Design review of a minibinder against a Flavobacterium receiver domain

The starting design was a 68-residue, three-helix minibinder that lay with its first two helices against the target, a response regulator receiver domain-containing protein from a Flavobacterium species. No measured binding data enter this review; every structure and outcome is a prediction.

Target: MISSEKSPTAPEDSKEREQVKIILAEDDKDDQELFIDALDAAEVNSEVVTVKNGQELVDTLKDKSQPDPDIIFIDIDMPVKDGKKALEEIKGDKELKDIPTVMLSTWSHPGDIEDTFDKGADLYIQKPNSFNGFVMILKKVFFLHWAKPIINPVKNMFFVSEKSLSRKE

Starting design: QISVEEFREQLRRLFDFFVEDLEGDDESSRALIISMIFYLKKKKRNFKDEEYREVFDEAIERFEERLQ

Binder helix 1 set Leu14, Phe17 and Phe18 against the target helix carrying Lys140, Phe143 and Leu144. Binder helix 2 covered the target's Ile113 and Phe117 and followed a strand, where Ser35 hydrogen-bonded to the Tyr124 backbone and Lys42 formed a salt bridge with Asp122. Throughout, residues numbered above 100 belong to the target and the rest to the binder. Each design was made from, and compared with, the best one so far, called the template.

1. The Leu14 to Ile variant was predicted to engage the target more strongly than the starting design did. In helix 1, leucine had touched only Phe143, whereas isoleucine also reached Leu144 and Met157 as the binder settled into a different position. The branched side chain probably fitted this hydrophobic patch better. This design became the template.

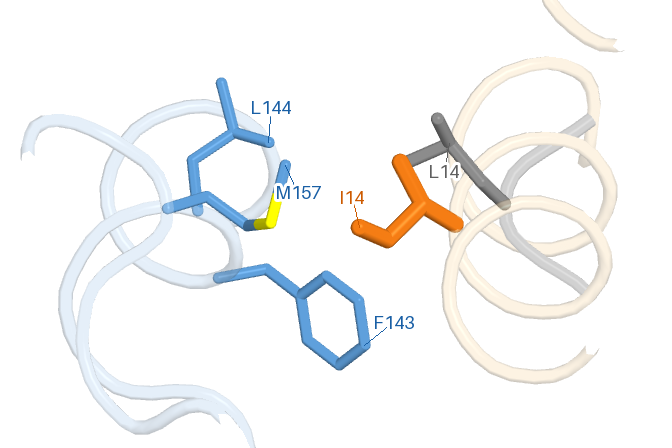
Leu14 to Ile near Phe143, Leu144 and Met157, with the old side chain gray, the new one orange and target residues blue. Dashes in these pictures mark polar contacts in a single prediction; the text counts only contacts that most of the models share.

2. The binder with Glu20 to Arg was a weaker predicted hit than the template. This loop residue had made a backbone hydrogen bond to Lys140, but arginine found no lasting partner. The binder moved, and Ile14 left Phe143. A positive charge may have been unwelcome so near the target's lysine.

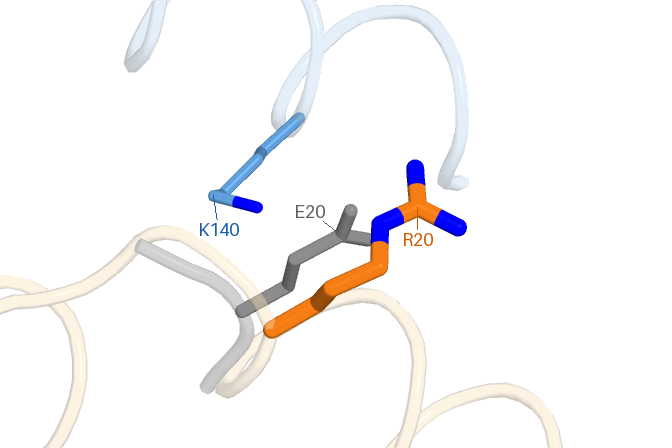
Glu20 to Arg, shown with the target's Lys140.

3. Phe47 to Arg was tried, and modelled binding dropped. From the loop after helix 2, phenylalanine had rested against Ser161, Glu162 and Leu165, while arginine met Pro153 instead. Phe7 and Phe56 picked up Ile151, but apparently did not make up for the ring's contacts near the target's C-terminus.

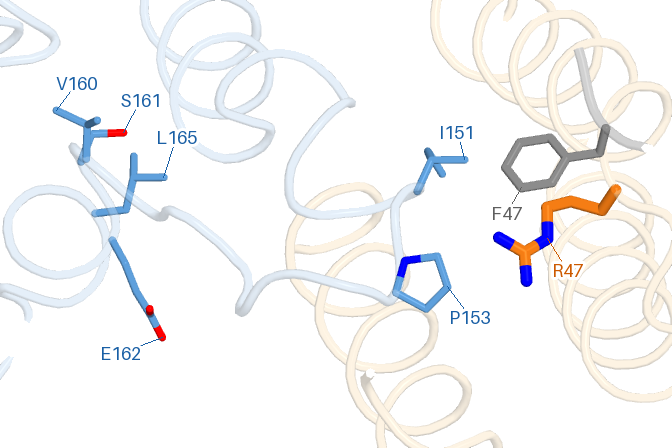
Phe47 to Arg, with target residues including Pro153, Ser161, Glu162 and Leu165.

4. For Phe38 to His together with Lys48 to Arg, the bottom line was poorer predicted binding. In helix 2, histidine kept Phe117 and hydrogen-bonded to Glu114, but gave up Ile113, as did nearby Ile34. In the following loop, residue 48 lost its backbone hydrogen bond to Glu162. Either mutation could have been responsible.

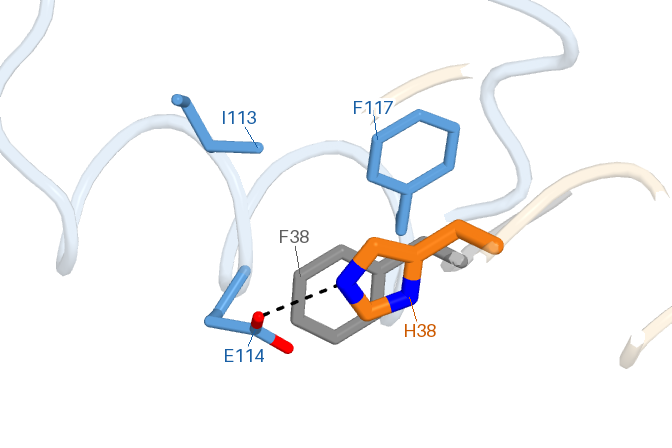
Phe38 to His beside the target's Ile113, Glu114 and Phe117.

5. After Phe17 to Leu, the binder was expected to bind more loosely. Leucine in helix 1 retained Phe143 and the backbone hydrogen bond to Lys140, but no longer lay along Lys139 and Lys140. Ile14 also lost Phe143, and Tyr39 lost Leu123, so the cost may have extended beyond the mutated site.

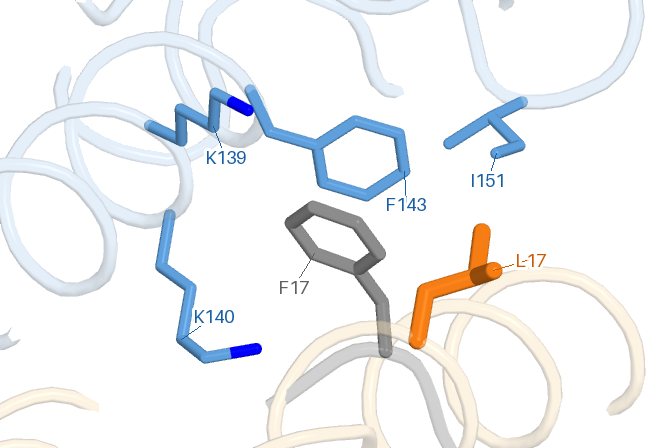
Phe17 to Leu, with the target's Lys139, Lys140, Phe143 and Ile151.

6. Ala31 was changed to Val, and the computed outcome was an improvement in binding. Alanine in helix 2 had only grazed Ser108, Ile113, Tyr124 and Gln126, whereas valine sat firmly against the last three. Its extra methyl groups probably filled spare room, outweighing a lost hydrogen bond between Glu27 and Gln126. The template now carried Ile14 and Val31.

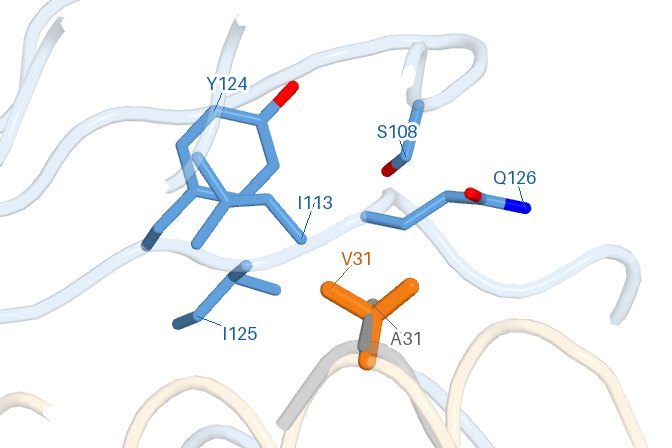
Ala31 to Val among target residues including Ile113, Tyr124 and Gln126.

7. The Ser35 to Asp variant was predicted to engage the target far less strongly than the template did. Serine had nestled against Phe117 and Tyr124 and hydrogen-bonded to the Tyr124 backbone. The variant could not be placed reliably, leaving no new contacts to interpret. A charged carboxylate would plausibly be costly to bury in this aromatic site.

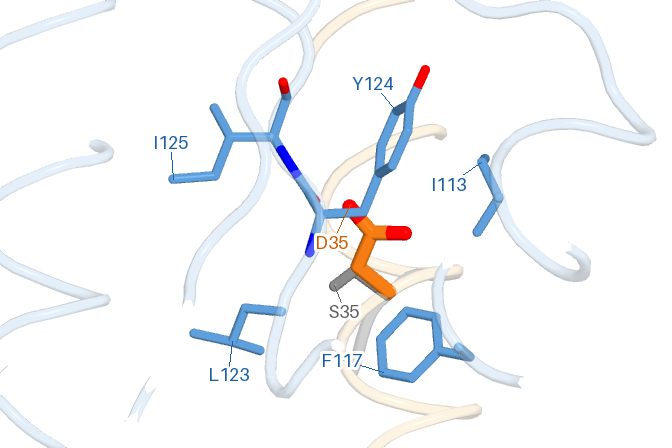
Ser35 to Asp laid onto the earlier design's pose, near the target's Phe117, Leu123 and Tyr124.

8. The binder with Ser35 to Tyr and Lys42 to Tyr was a far weaker predicted hit. Both helix 2 residues had gripped the target backbone, Ser35 at Tyr124 and Lys42 at Gly120 and Ala121, and the lysine had also paired with Asp122. No dependable binding arrangement emerged. Crowding and the lost charge were both possible causes, but the mutations could not be judged separately.

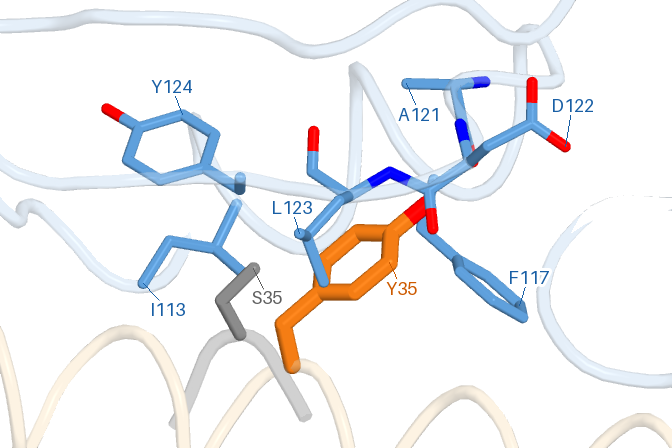
Ser35 to Tyr, with target residues including Phe117, Asp122 and Tyr124.

9. With Lys43 to Arg, modelled binding fell. Lysine, late in helix 2, had hydrogen-bonded to the Phe158 backbone and lain against Phe158 and Val160. Arginine stayed on Phe158 and gained a salt bridge to Asp122, but lost the hydrogen bond and Val160, while Ile14 lost Phe143. The new charge pair seemed a poor exchange.

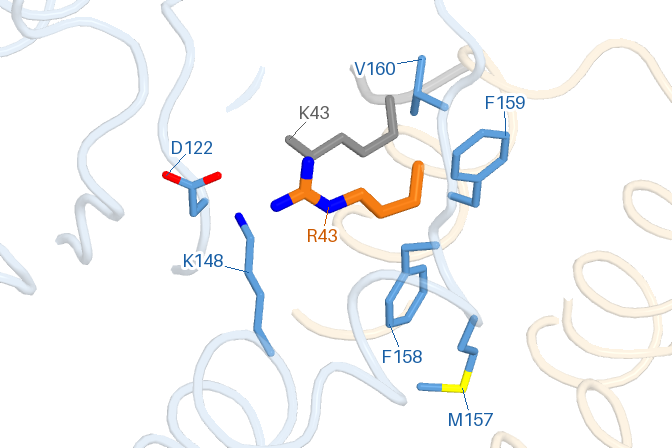
Lys43 to Arg, with target residues including Asp122, Phe158 and Val160.

10. The bottom line on Val31 to Ser was much poorer predicted binding. Serine lay against Ile125 and Gln126 and hydrogen-bonded to the Gln126 backbone, but abandoned Ile113 and Tyr124. Farther along the helix, Tyr39 lost Leu123 and Lys42 lost its bonds to Gly120 and Ala121. Nonpolar bulk at position 31 probably helped seat the whole helix.

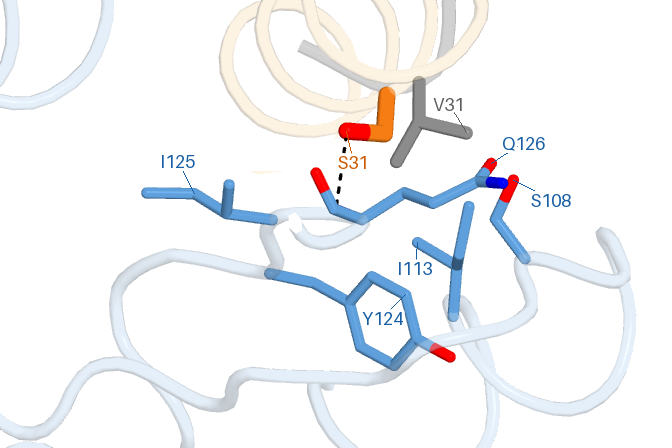
Val31 to Ser near the target's Ile113, Tyr124, Ile125 and Gln126.

11. After Lys42 to Phe, the binder was expected to bind far more loosely. The ring touched Phe117 but could replace neither the Asp122 salt bridge nor the hydrogen bonds to Gly120 and Ala121. Tyr39 also came away from Leu123 and Leu144. This target loop appeared to need a positively charged hydrogen-bond donor.

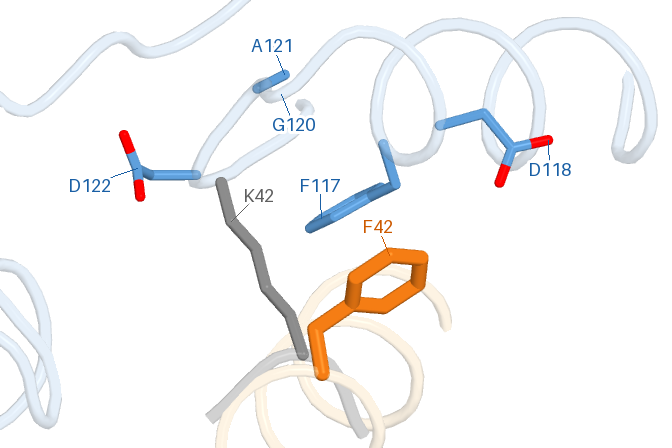
Lys42 to Phe, with target residues including Phe117, Gly120, Ala121 and Asp122.

12. Phe17 was changed to Gln, and the computed outcome was essentially no change in binding. Glutamine kept Phe143 but let go of Lys140. Elsewhere, gains such as Phe18 on Phe143 and Leu32 on Ile137 came with losses such as Ile14 on Met157. The contacts did not clearly explain why glutamine was tolerated when leucine was not. The template kept Phe17.

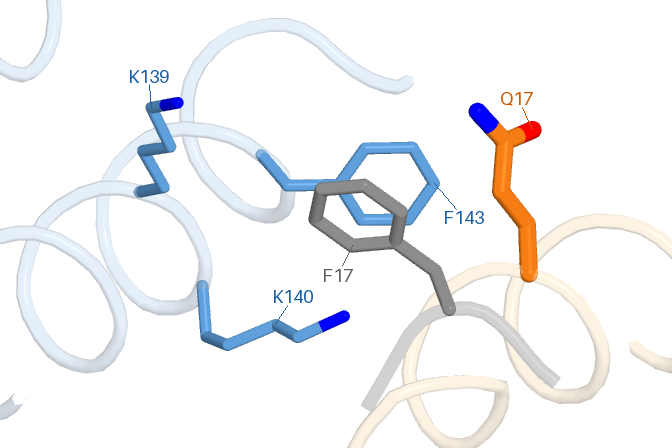
Phe17 to Gln beside the target's Lys139, Lys140 and Phe143.

13. The Phe18 to Glu variant was predicted to engage the target far less strongly than the template did. Phenylalanine in helix 1 had covered Lys140 and Leu144. Glutamate touched Lys140 and Phe143 and made a backbone hydrogen bond to Lys140, but both it and Tyr39 lost Leu144. A charge was probably a poor substitute for the ring over this hydrophobic spot.

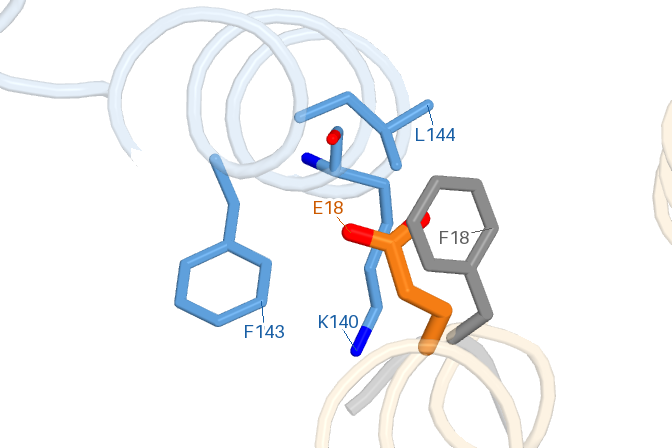
Phe18 to Glu beside the target's Lys140, Phe143 and Leu144.

14. The binder with Phe18 to Ala was a weaker predicted hit than the template. Alanine offered only a backbone hydrogen bond to Lys140, and Tyr39 again lost Leu144. The penalty was smaller than with glutamate, perhaps because alanine removed the ring without adding a charge.

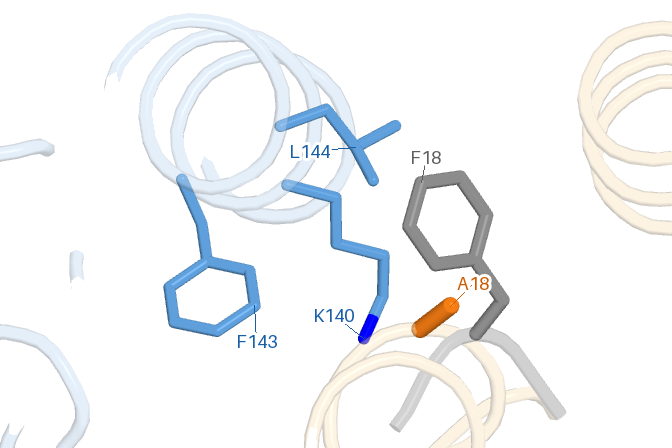
Phe18 to Ala, with the target's Lys140, Phe143 and Leu144.

15. Glu23 to Gly and Tyr39 to Trp were tried together, and modelled binding rose. Loop position 23 had no persistent target contact in either form, though neighboring Leu22 gained Met136 and Ile137. In helix 2, tyrosine had touched Leu123 and Leu144 and hydrogen-bonded to the Met157 backbone, whereas tryptophan lay against Leu123 and Met157. Ile2 also gained a backbone hydrogen bond with Leu165. A more flexible loop, a broader ring or both could have helped. Both mutations joined Ile14 and Val31 in the template.

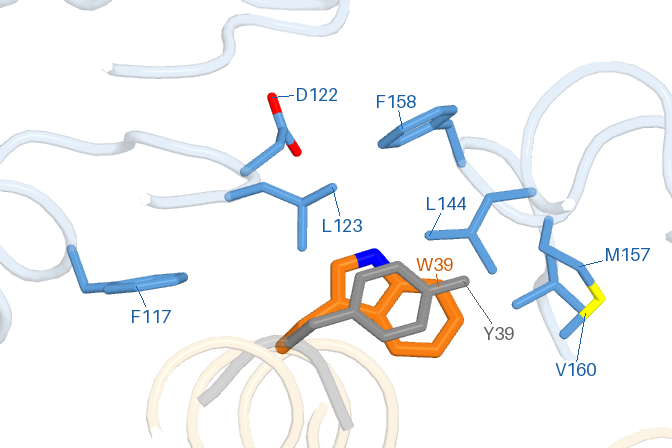
Tyr39 to Trp among target residues including Leu123, Leu144 and Met157.

16. For Lys42 to Arg with Lys43 to Arg, the bottom line was poorer predicted binding. Arg42 kept the hydrogen bonds to Gly120 and Ala121, but the Asp122 salt bridge passed to Arg43, which held Phe158 and lost Val160. Since Arg43 alone had been unfavorable in design 9, the effect of Arg42 remained uncertain.

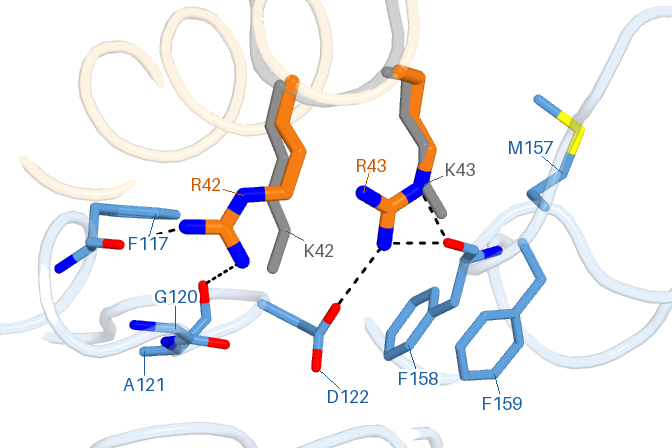
Lys42 to Arg and Lys43 to Arg, with target residues including Gly120, Ala121, Asp122 and Phe158.

17. After Phe18 to Ile, the binder was expected to bind far more loosely. Isoleucine still touched Lys140 but lost Leu144 and the backbone hydrogen bond, while Leu22 left Met136 and Ile137. Hydrophobicity alone seemed insufficient, as none of the replacements for Phe18 reached Leu144. Branching near the backbone may have made isoleucine a worse fit than alanine.

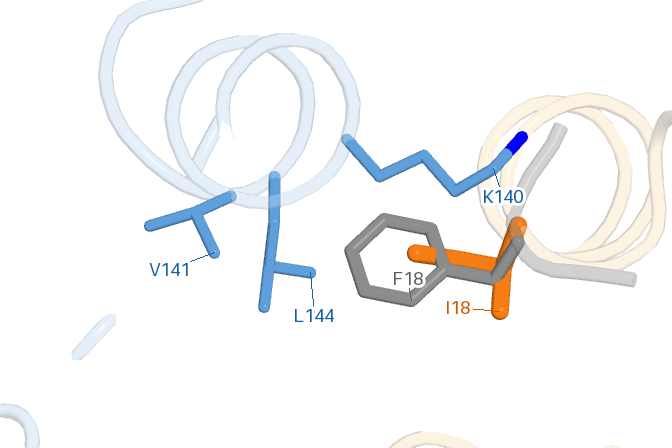
Phe18 to Ile near the target's Lys140, Val141 and Leu144.

18. Arg13 was changed to Lys, and computed binding stayed about the same. Neither side chain engaged the target consistently from this helix 1 position, and the charge was preserved. Val31 traded Ile113 for Ser108 and Lys43 loosened from Phe158, with no evident net cost. The template kept Arg13.

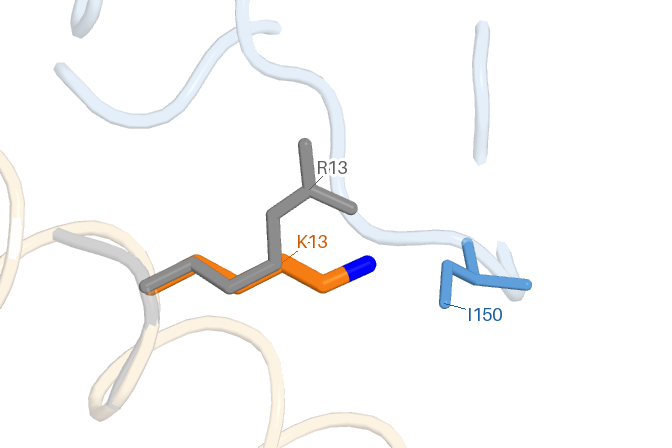
Arg13 to Lys, shown with the target's Ile150.

19. The variant with Gly24 to Leu and Asn46 to Glu was predicted to engage the target far less strongly than the template did. Leucine gave a previously unengaged loop position contacts with Pro128 and Gly133. At the end of helix 2, asparagine had brushed Glu162, whereas glutamate brushed Ile151. The binder was repositioned, and Ile2 and Phe7 lost Leu165. A stiffer loop or repulsion from Glu162 could have contributed, but neither mutation was tested alone.

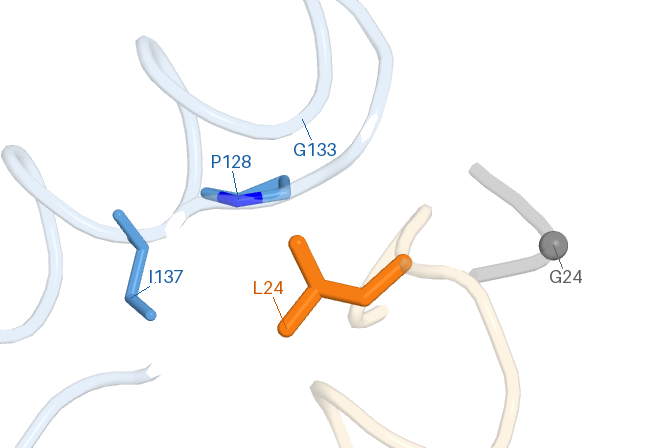
Gly24 to Leu near the target's Pro128, Gly133 and Ile137, with the old binder laid onto the new pose.

Design 15 was the best overall, combining Leu14 to Ile, Glu23 to Gly, Ala31 to Val and Tyr39 to Trp. It was predicted to bind far better than the starting design, with a confidently modelled interface.

Final design: QISVEEFREQLRRIFDFFVEDLGGDDESSRVLIISMIFWLKKKKRNFKDEEYREVFDEAIERFEERLQ

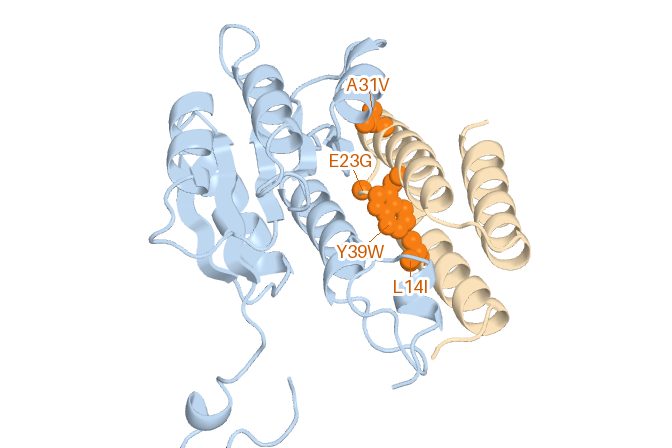
The final complex, with the target pale blue, the binder pale orange and side chains that differ from the start as orange spheres.

On helix 1, the predictions favored isoleucine at 14 against Phe143, Leu144 and Met157, and phenylalanine at 18 across Lys140 and Leu144. Position 17 accepted phenylalanine or glutamine better than leucine, and position 13 took either arginine or lysine.

On helix 2, they favored compact, nonpolar valine at 31 against Ile113 and Tyr124, small, neutral serine at 35 bonding to the target strand, and lysines at 42 and 43, serving the Gly120 to Asp122 loop and Phe158 respectively. Phe38 and Trp39 supplied aromatic cover, although changes at those positions were only tested in pairs, as was Gly23. In the loops, Glu20 by Lys140 and Phe47 by Leu165 were worth keeping.

The predictions argued against charge at 18 or 35, an aliphatic substitute for Phe18, serine at 31, a ring at 42, and arginine at 20, 43 or 47. Overall, they favored close hydrophobic fit that left the existing hydrogen bonds to the target strand and its preceding loop intact.